Editing a nanobody against a GYD family protein

A glycine in a helix marked the site on the target, a GYD family protein. With no side chain, it left a stretch of backbone open to close approach, flanked by a methionine, a phenylalanine, a lysine and a glutamate. All structures and binding effects described here were predicted by computation, and none was measured in an experiment.

Target sequence: MSTYVVLANYTDQGIRSVKSSPQRASQTAEMAKGFGCEMKEIYWTLGQYDIVAIVEAPDDQSLAAFGLALGSGGNIRTQALRAFTRDEAGPIFGRLP

Starting nanobody sequence: EVQLLESGGGLVQPGGSLRLSCAASGFTFSSSLMSWVRQAPGKGPEWVSGIYPNPTNKYYADSVQGRFTISRDNSKNTLYLQMNSLRAEDTAVYYCARVFPLLDPDGNLRRRIDSRGQGTLVTVSS

Computed backbone of the complex, before any changes:
């Protein structure tokens, strides 16, 4: 399982129904399981992004399929950052002089 | 082409057990959400159980919880349903289905059947 930071913004359609966001988030977490993904944390954020979520997925293709299926509903637009946990980052830093 | 072939149905007495199997081909079974759906005579279809690509993630209808166990063998492309403590109300045609989870515009999760087999009949009767 790899870790991803998913950044999302509401579309015009999505913001008109924003009151249902907590229920939608719970349903999104269940939807993620259908793609082999697991939503570990979700935050509604101030600033550039409306939502930041922590998602685990077995590979990039699973994460991408989940994101496309989620976006196809027309309520949010997402992008993903491949993230490294502290333990995963250790070996990366160990390559530095 | 997606093919799903159910087997293992039959006539069983109340309290008995059956194990259903579903042979799958034509798609990547190990990355698919799979479900059992049943339809009793004269009634609409009913979700029975589902299993996610991560096989530790499973769900069951309240009516079968504790009596039925869903499982999968990804090396054999096979879905299973172990049915114990069978009751007359479990009588139905049981279908193996590939399912696609989507949110509707209201944000409610829908599990759309993408493909299903022809079904296997389970009759629970004395």

Numbering ran sequentially along each chain, with no antibody scheme. At the start, binder Tyr52 and Pro53 in CDR2 and Pro101 in CDR3 surrounded that glycine, target Gly34. Binder Leu103 and Leu109 lay against Gln27 and Met31 on the same target helix. This design served as the first lead.

Trial 1 made p.Gly107Asp in CDR3, where the glycine had grazed target Arg24 and Gln27. The variant came out far behind in the prediction. It could not be placed reliably on the target, so no contacts explained the loss. The loop may have needed glycine's flexibility or small size more than a charge opposite the arginine.

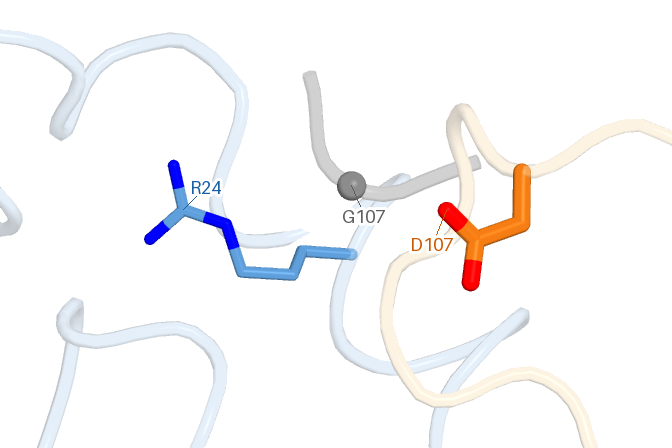
The p.Gly107Asp variant laid onto the earlier design's pose near target Arg24, with the old residue gray, the new side chain orange and the target blue. These views use one predicted model apiece and draw its polar contacts as dashes; only those that persist from model to model count as bonds in the text.

Trial 2 introduced p.Asn57Tyr in CDR2, replacing an asparagine that only brushed target Lys33. The result was a better predicted binder and became the current lead. Tyr57 rested against target Lys33 and Glu38 and hydrogen-bonded to the glutamate. Its greater reach probably let the ring cover the lysine's hydrocarbon stem while the hydroxyl met the carboxylate.

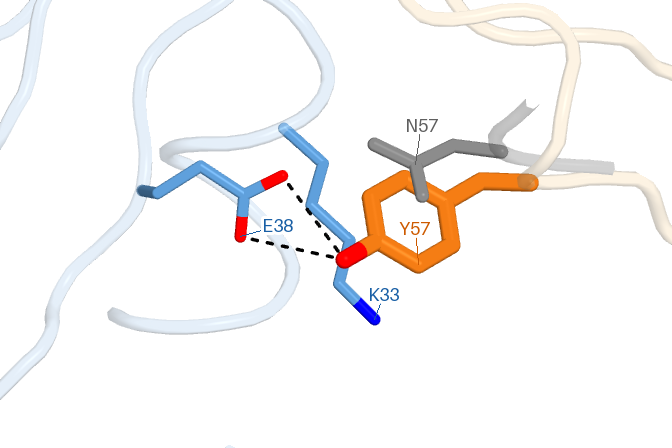
The p.Asn57Tyr edit with target Lys33 and Glu38.

Trial 3 combined p.Pro53Ile, p.Tyr57Leu and p.Leu103Gln. The proline had sat against target Gly34 and Gly36, the tyrosine against Lys33 and Glu38, and the leucine against Gln27, Thr28 and Met31. This design was expected to be a much weaker binder and was dropped. No dependable pose emerged. Losing the proline's rigidity, the tyrosine's hydrogen bond or the leucine's nonpolar surface could each have contributed.

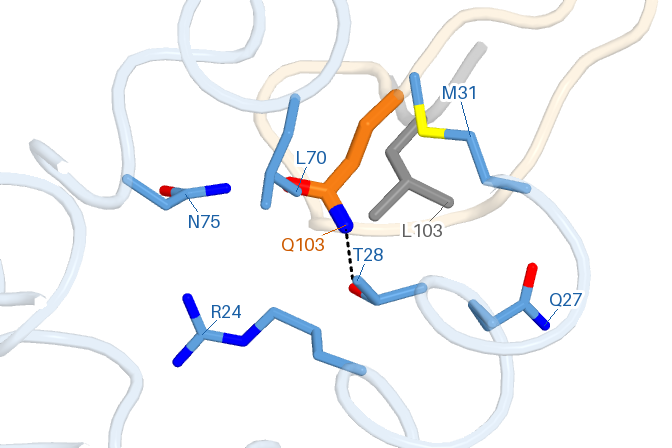
The p.Leu103Gln edit among target Arg24, Gln27, Thr28, Met31, Leu70 and Asn75.

Trial 4 paired p.Leu33Glu in CDR1 with p.Pro101Asn in CDR3. In the current lead, the leucine lightly touched target Gly34 and the proline pressed against it. The prediction put the pair far behind, with no trustworthy placement. Polar groups may have been costly to bury beside the glycine, although neither edit was tested alone.

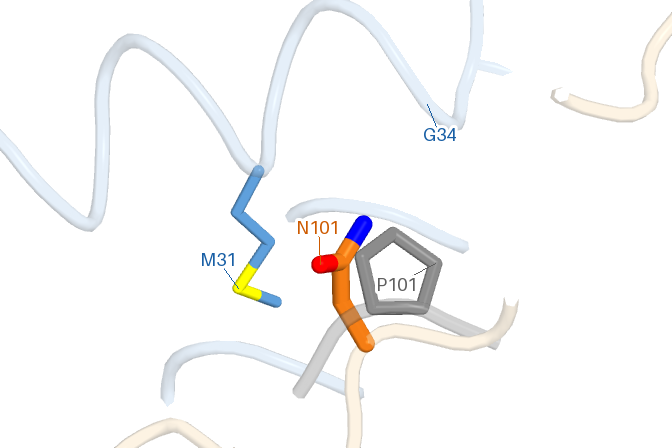
The p.Pro101Asn edit beside target Met31 and Gly34.

Trial 5 made p.Gly107Tyr and p.Leu109Tyr in CDR3. The glycine had skimmed target Arg24 and Gln27, and the leucine had covered Glu30 and Met31. The variant was a poorer predicted binder and was set aside. Its pose was uncertain, so crowding of the helix by the large rings remained only a possibility.

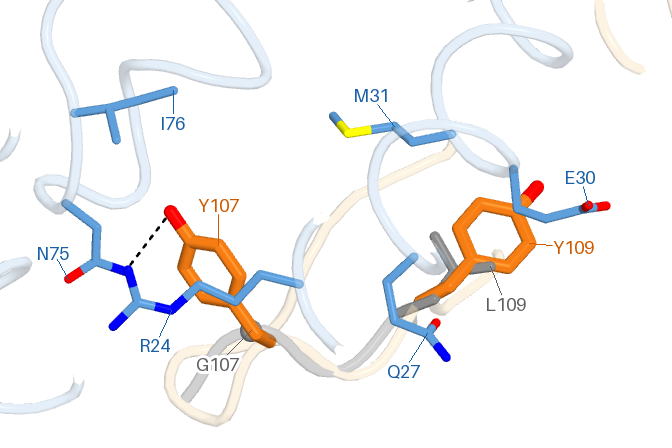
The p.Leu109Tyr and p.Gly107Tyr edits with target Arg24, Gln27, Glu30, Met31, Asn75 and Ile76.

Trial 6 joined p.Leu33Thr, at the edge of target Gly34, with p.Leu102Trp, where the CDR3 leucine had leaned on target Ala69. The design came out about level in the prediction and was not kept. Binder Thr33 hydrogen-bonded to the Gly34 backbone, while Trp102 just reached target Met31. Binder Leu109 gained packing with target Gln27, and Tyr57 lost its packing with target Glu38. Gains and losses plausibly cancelled.

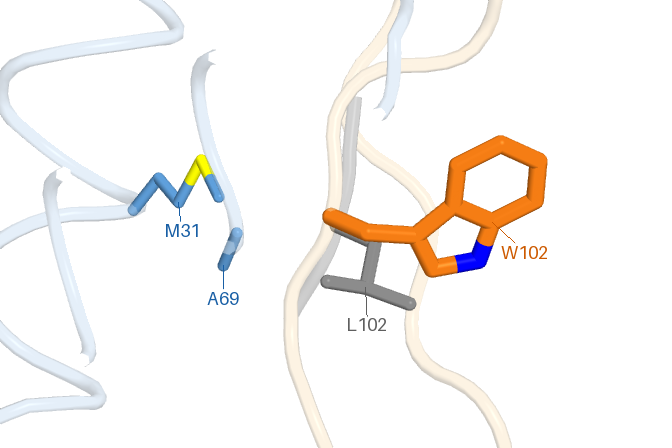
The p.Leu102Trp edit with target Met31 and Ala69.

Trial 7 brought together p.Ser31Tyr in CDR1 and p.Leu102Phe. The serine had made only glancing contact with target Gly34, and the leucine had rested on Ala69. Expected to be a stronger binder, this design became the current lead. Binder Tyr31 hydrogen-bonded to target Asp59 and lay against Gln61. Binder Phe102 only grazed target Met31, and Pro101 lost its packing with target Gly34. The tyrosine's reach to a new patch was a plausible reason, but its effect was not isolated.

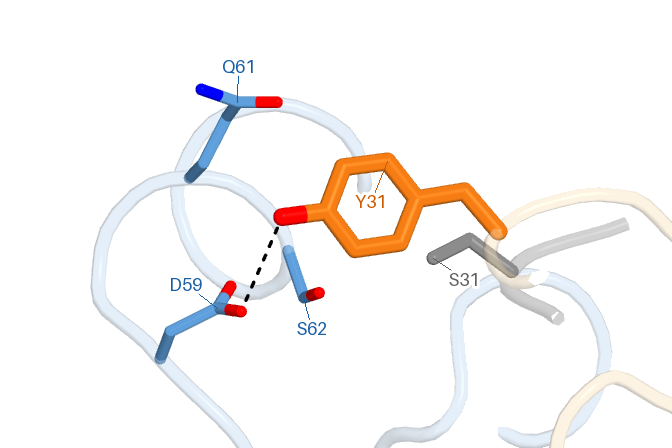
The p.Ser31Tyr edit with target Asp59, Gln61 and Ser62.

Trial 8 tested p.Lys58Ile at a CDR2 position with no lasting target contact. Predicted binding was essentially unchanged, and the lysine stayed. The isoleucine did not engage the target either. Elsewhere, binder Pro101 regained target Gly34 while binder Tyr52 lost its hydrogen bond to target Glu30, perhaps an even trade.

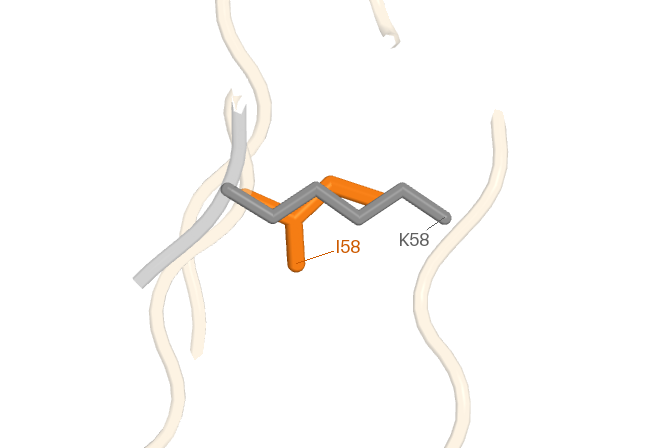
The p.Lys58Ile edit, with no target residue close enough to draw.

Trial 9 made p.Pro101Trp, removing a proline that now sat against target Phe35. The variant came out behind in the prediction and was discarded. The tryptophan lay on target Met31 instead. A compact ring that also restrained the loop probably suited this spot better than a bulky one.

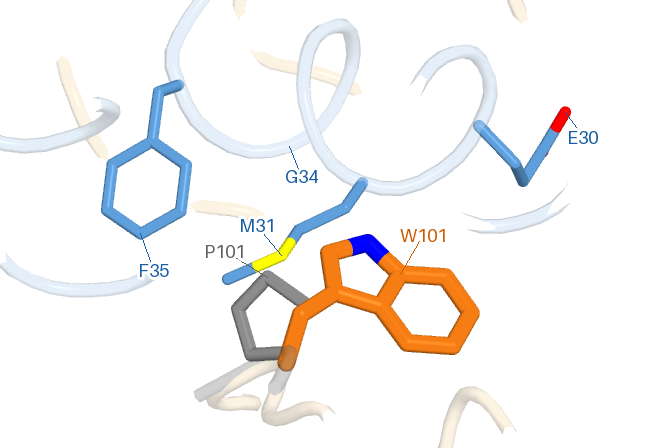
The p.Pro101Trp edit with target Glu30, Met31, Gly34 and Phe35.

Trial 10 made p.Asp106Gln in CDR3, where the aspartate had no persistent partner on the target. The design was neither a better nor a poorer predicted binder, and the current lead stood. The glutamine brushed target Arg24 and Asn75, apparently too lightly to matter.

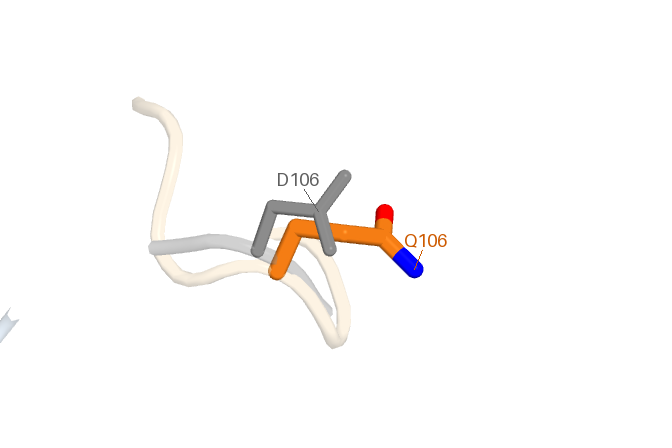
The p.Asp106Gln edit, with no target residue within drawing range.

Trial 11 combined p.Tyr52Ser and p.Asn54Lys in CDR2. The tyrosine had hydrogen-bonded to target Glu30 and covered Lys33 and Gly34, while the asparagine had just reached Glu38. The pair finished roughly even in the prediction and was not carried forward. The serine grazed target Lys33 and the new lysine grazed Met1. Meanwhile, binder Leu33 settled against target Gly34 and binder Tyr59 hydrogen-bonded to target Glu30, so these neighbours may have taken over the lost tyrosine's work.

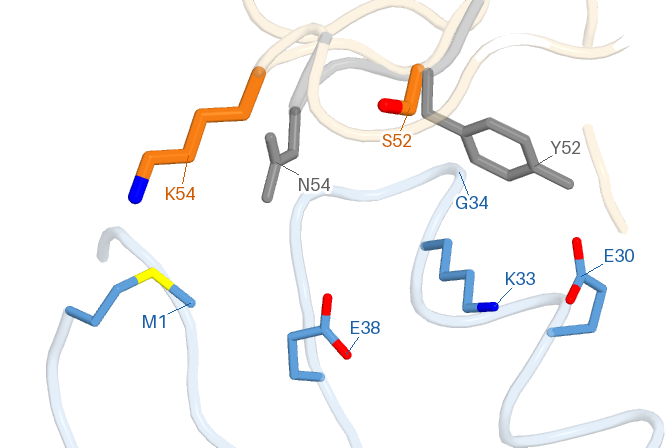
The p.Tyr52Ser and p.Asn54Lys edits with target Met1, Glu30, Lys33, Gly34 and Glu38.

Trial 12 made p.Thr28Ser in CDR1, trimming a methyl group from a binder residue with no stable target contact. The variant was expected to be a weaker binder, so the threonine remained. The serine made no stable contact either, and the interface offered no explanation.

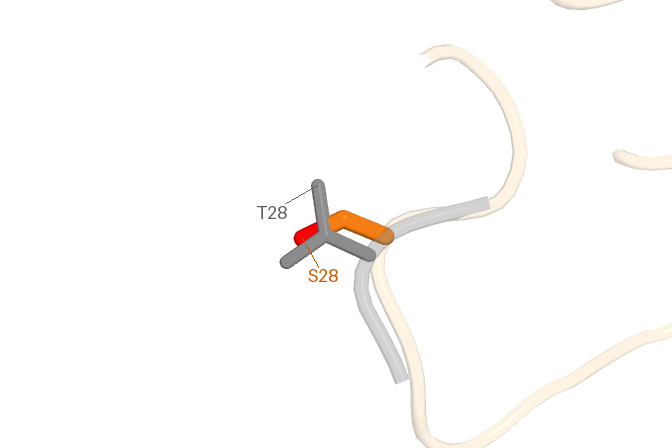
The binder's p.Thr28Ser edit, with no target residue near enough to show.

Trial 13 introduced p.Pro53Tyr, where the proline had fitted against target Gly34 and Gly36. This was a far poorer predicted binder and was rejected. The tyrosine kept Gly36 but not Gly34, and binder Tyr57 no longer packed against target Glu38. The larger ring likely disturbed the close approach of CDR2.

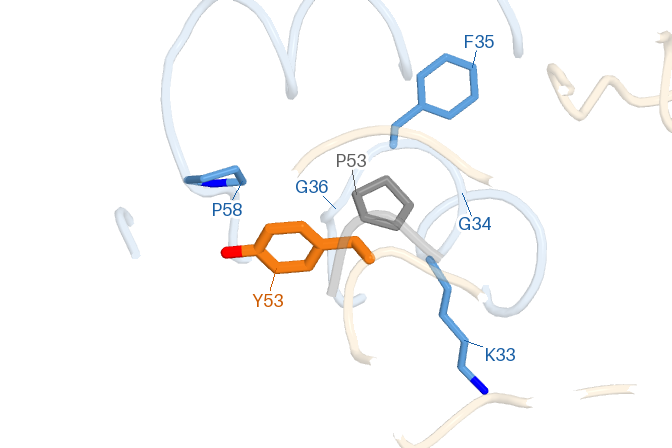
The p.Pro53Tyr edit with target Lys33, Gly34, Phe35, Gly36 and Pro58.

Trial 14 made p.Tyr52Lys, replacing the ring that bonded to target Glu30 and lay over Lys33 and Gly34. In the prediction it fell far behind the current lead, and no reliable pose was found. Since serine had been tolerated here in trial 11, albeit with a second edit, loss of the ring seemed an incomplete explanation. A long, positively charged side chain beside target Lys33 may have been the larger problem.

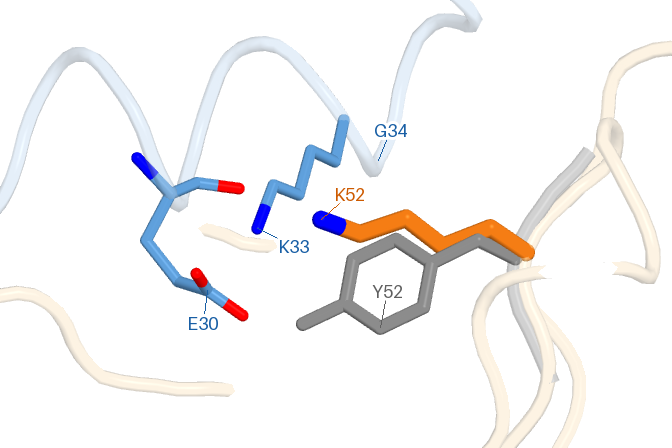
The p.Tyr52Lys variant laid onto the earlier design's pose, with target Glu30, Lys33 and Gly34.

Trial 15 tested p.Pro53Arg at the proline facing target Gly34 and Gly36. A much weaker binder was predicted, and the proline was retained. The arginine lay against Gly36 and hydrogen-bonded to target Ser62 and the Phe35 backbone, but the Gly34 packing disappeared, as did the bond from binder Tyr31 to target Asp59. New hydrogen bonds apparently could not replace the proline's snug fit.

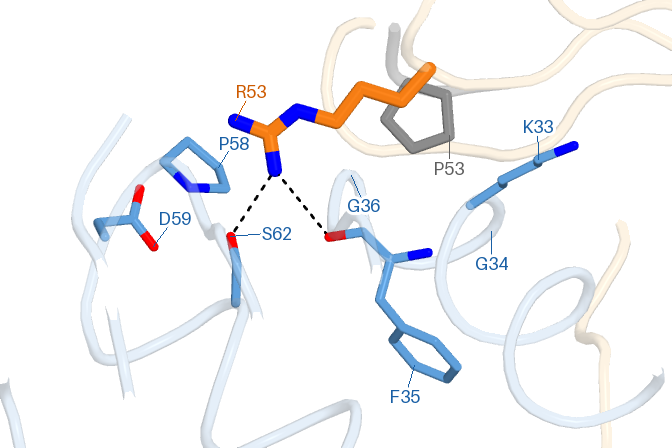
The p.Pro53Arg edit with target Lys33, Gly34, Phe35, Gly36, Pro58, Asp59 and Ser62.

Trial 16 made p.Ser32Tyr in CDR1, where the serine had no sustained contact with the target. The design came out ahead in the prediction and became the current lead. The tyrosine also lacked a steady target partner, so contacts did not account for the gain. It may have supported the binder's own loops.

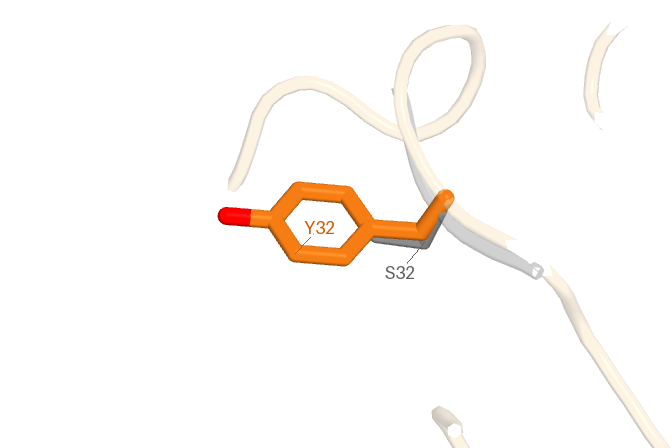
The p.Ser32Tyr edit, with no target residue close enough to appear.

Trial 17 combined p.Phe100Leu, p.Arg111Tyr and p.Arg112Leu in CDR3. The phenylalanine had rested on target Phe35 and Ala69. Binder Arg111, initially salt-bridged to target Glu30, by now only skimmed it, and Arg112 had no regular contact. The result was a better predicted binder and took over as the current lead. Neither new leucine held a target contact, and Tyr111 merely brushed Glu30. Binder Tyr52 gained packing with that glutamate and Tyr59 a hydrogen bond to it, while Leu103 lost its packing with target Thr28 and Leu70. An indirect adjustment of the interface seemed likely, and no single edit could be credited.

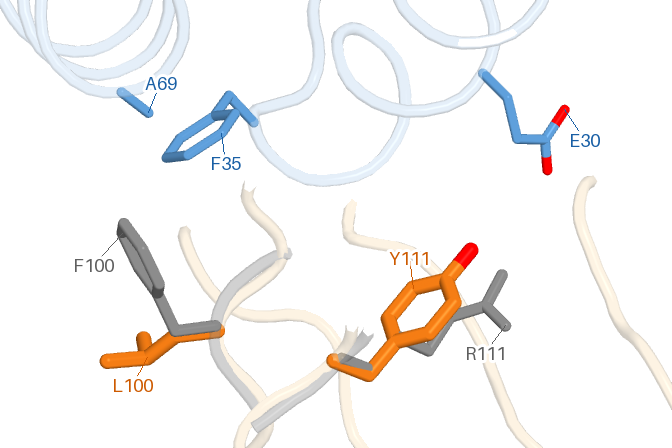
The p.Phe100Leu and p.Arg111Tyr edits with target Glu30, Phe35 and Ala69.

The design from trial 17 was the best overall. It carried p.Ser31Tyr, p.Ser32Tyr, p.Asn57Tyr, p.Phe100Leu, p.Leu102Phe, p.Arg111Tyr and p.Arg112Leu. It was expected to be a far stronger binder than the starting nanobody, and its interface was modelled with confidence.

Final sequence: EVQLLESGGGLVQPGGSLRLSCAASGFTFSYYLMSWVRQAPGKGPEWVSGIYPNPTYKYYADSVQGRFTISRDNSKNTLYLQMNSLRAEDTAVYYCARVLPFLDPDGNLRYLIDSRGQGTLVTVSS

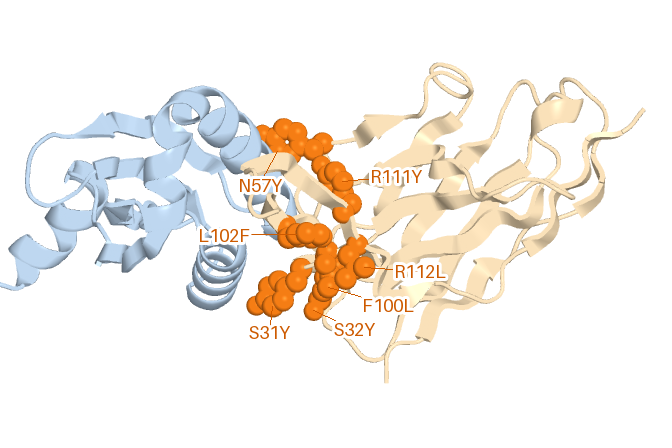
The whole final complex, with the target pale blue, the binder pale orange and the side chains that differ from the start as orange spheres.

Taken together, the predictions favored compact residues against the target's glycines: binder Pro53 over Gly34 and Gly36, and binder Pro101 over Met31, Gly34 and Phe35. Around them, tyrosines suited the target's acidic side chains, with binder Tyr31 bonding to Asp59, Tyr57 to Glu38, and Tyr52 and Tyr59 to Glu30. In CDR3, the favored design kept nonpolar Leu103 and Leu109 on target Gln27 and Met31. It also used backbone hydrogen bonds, from binder Pro105 to target Gln13 and Asn75 and from Leu109 to Gln27.

The predictions argued against bulky replacements at binder positions 53 and 101, lysine at 52, aspartate at 107 and, for unclear reasons, serine at 28, while preferring tyrosine to serine at 32. On this target they favored preserving the close fit over the glycines and adding hydrogen bonds around its edge.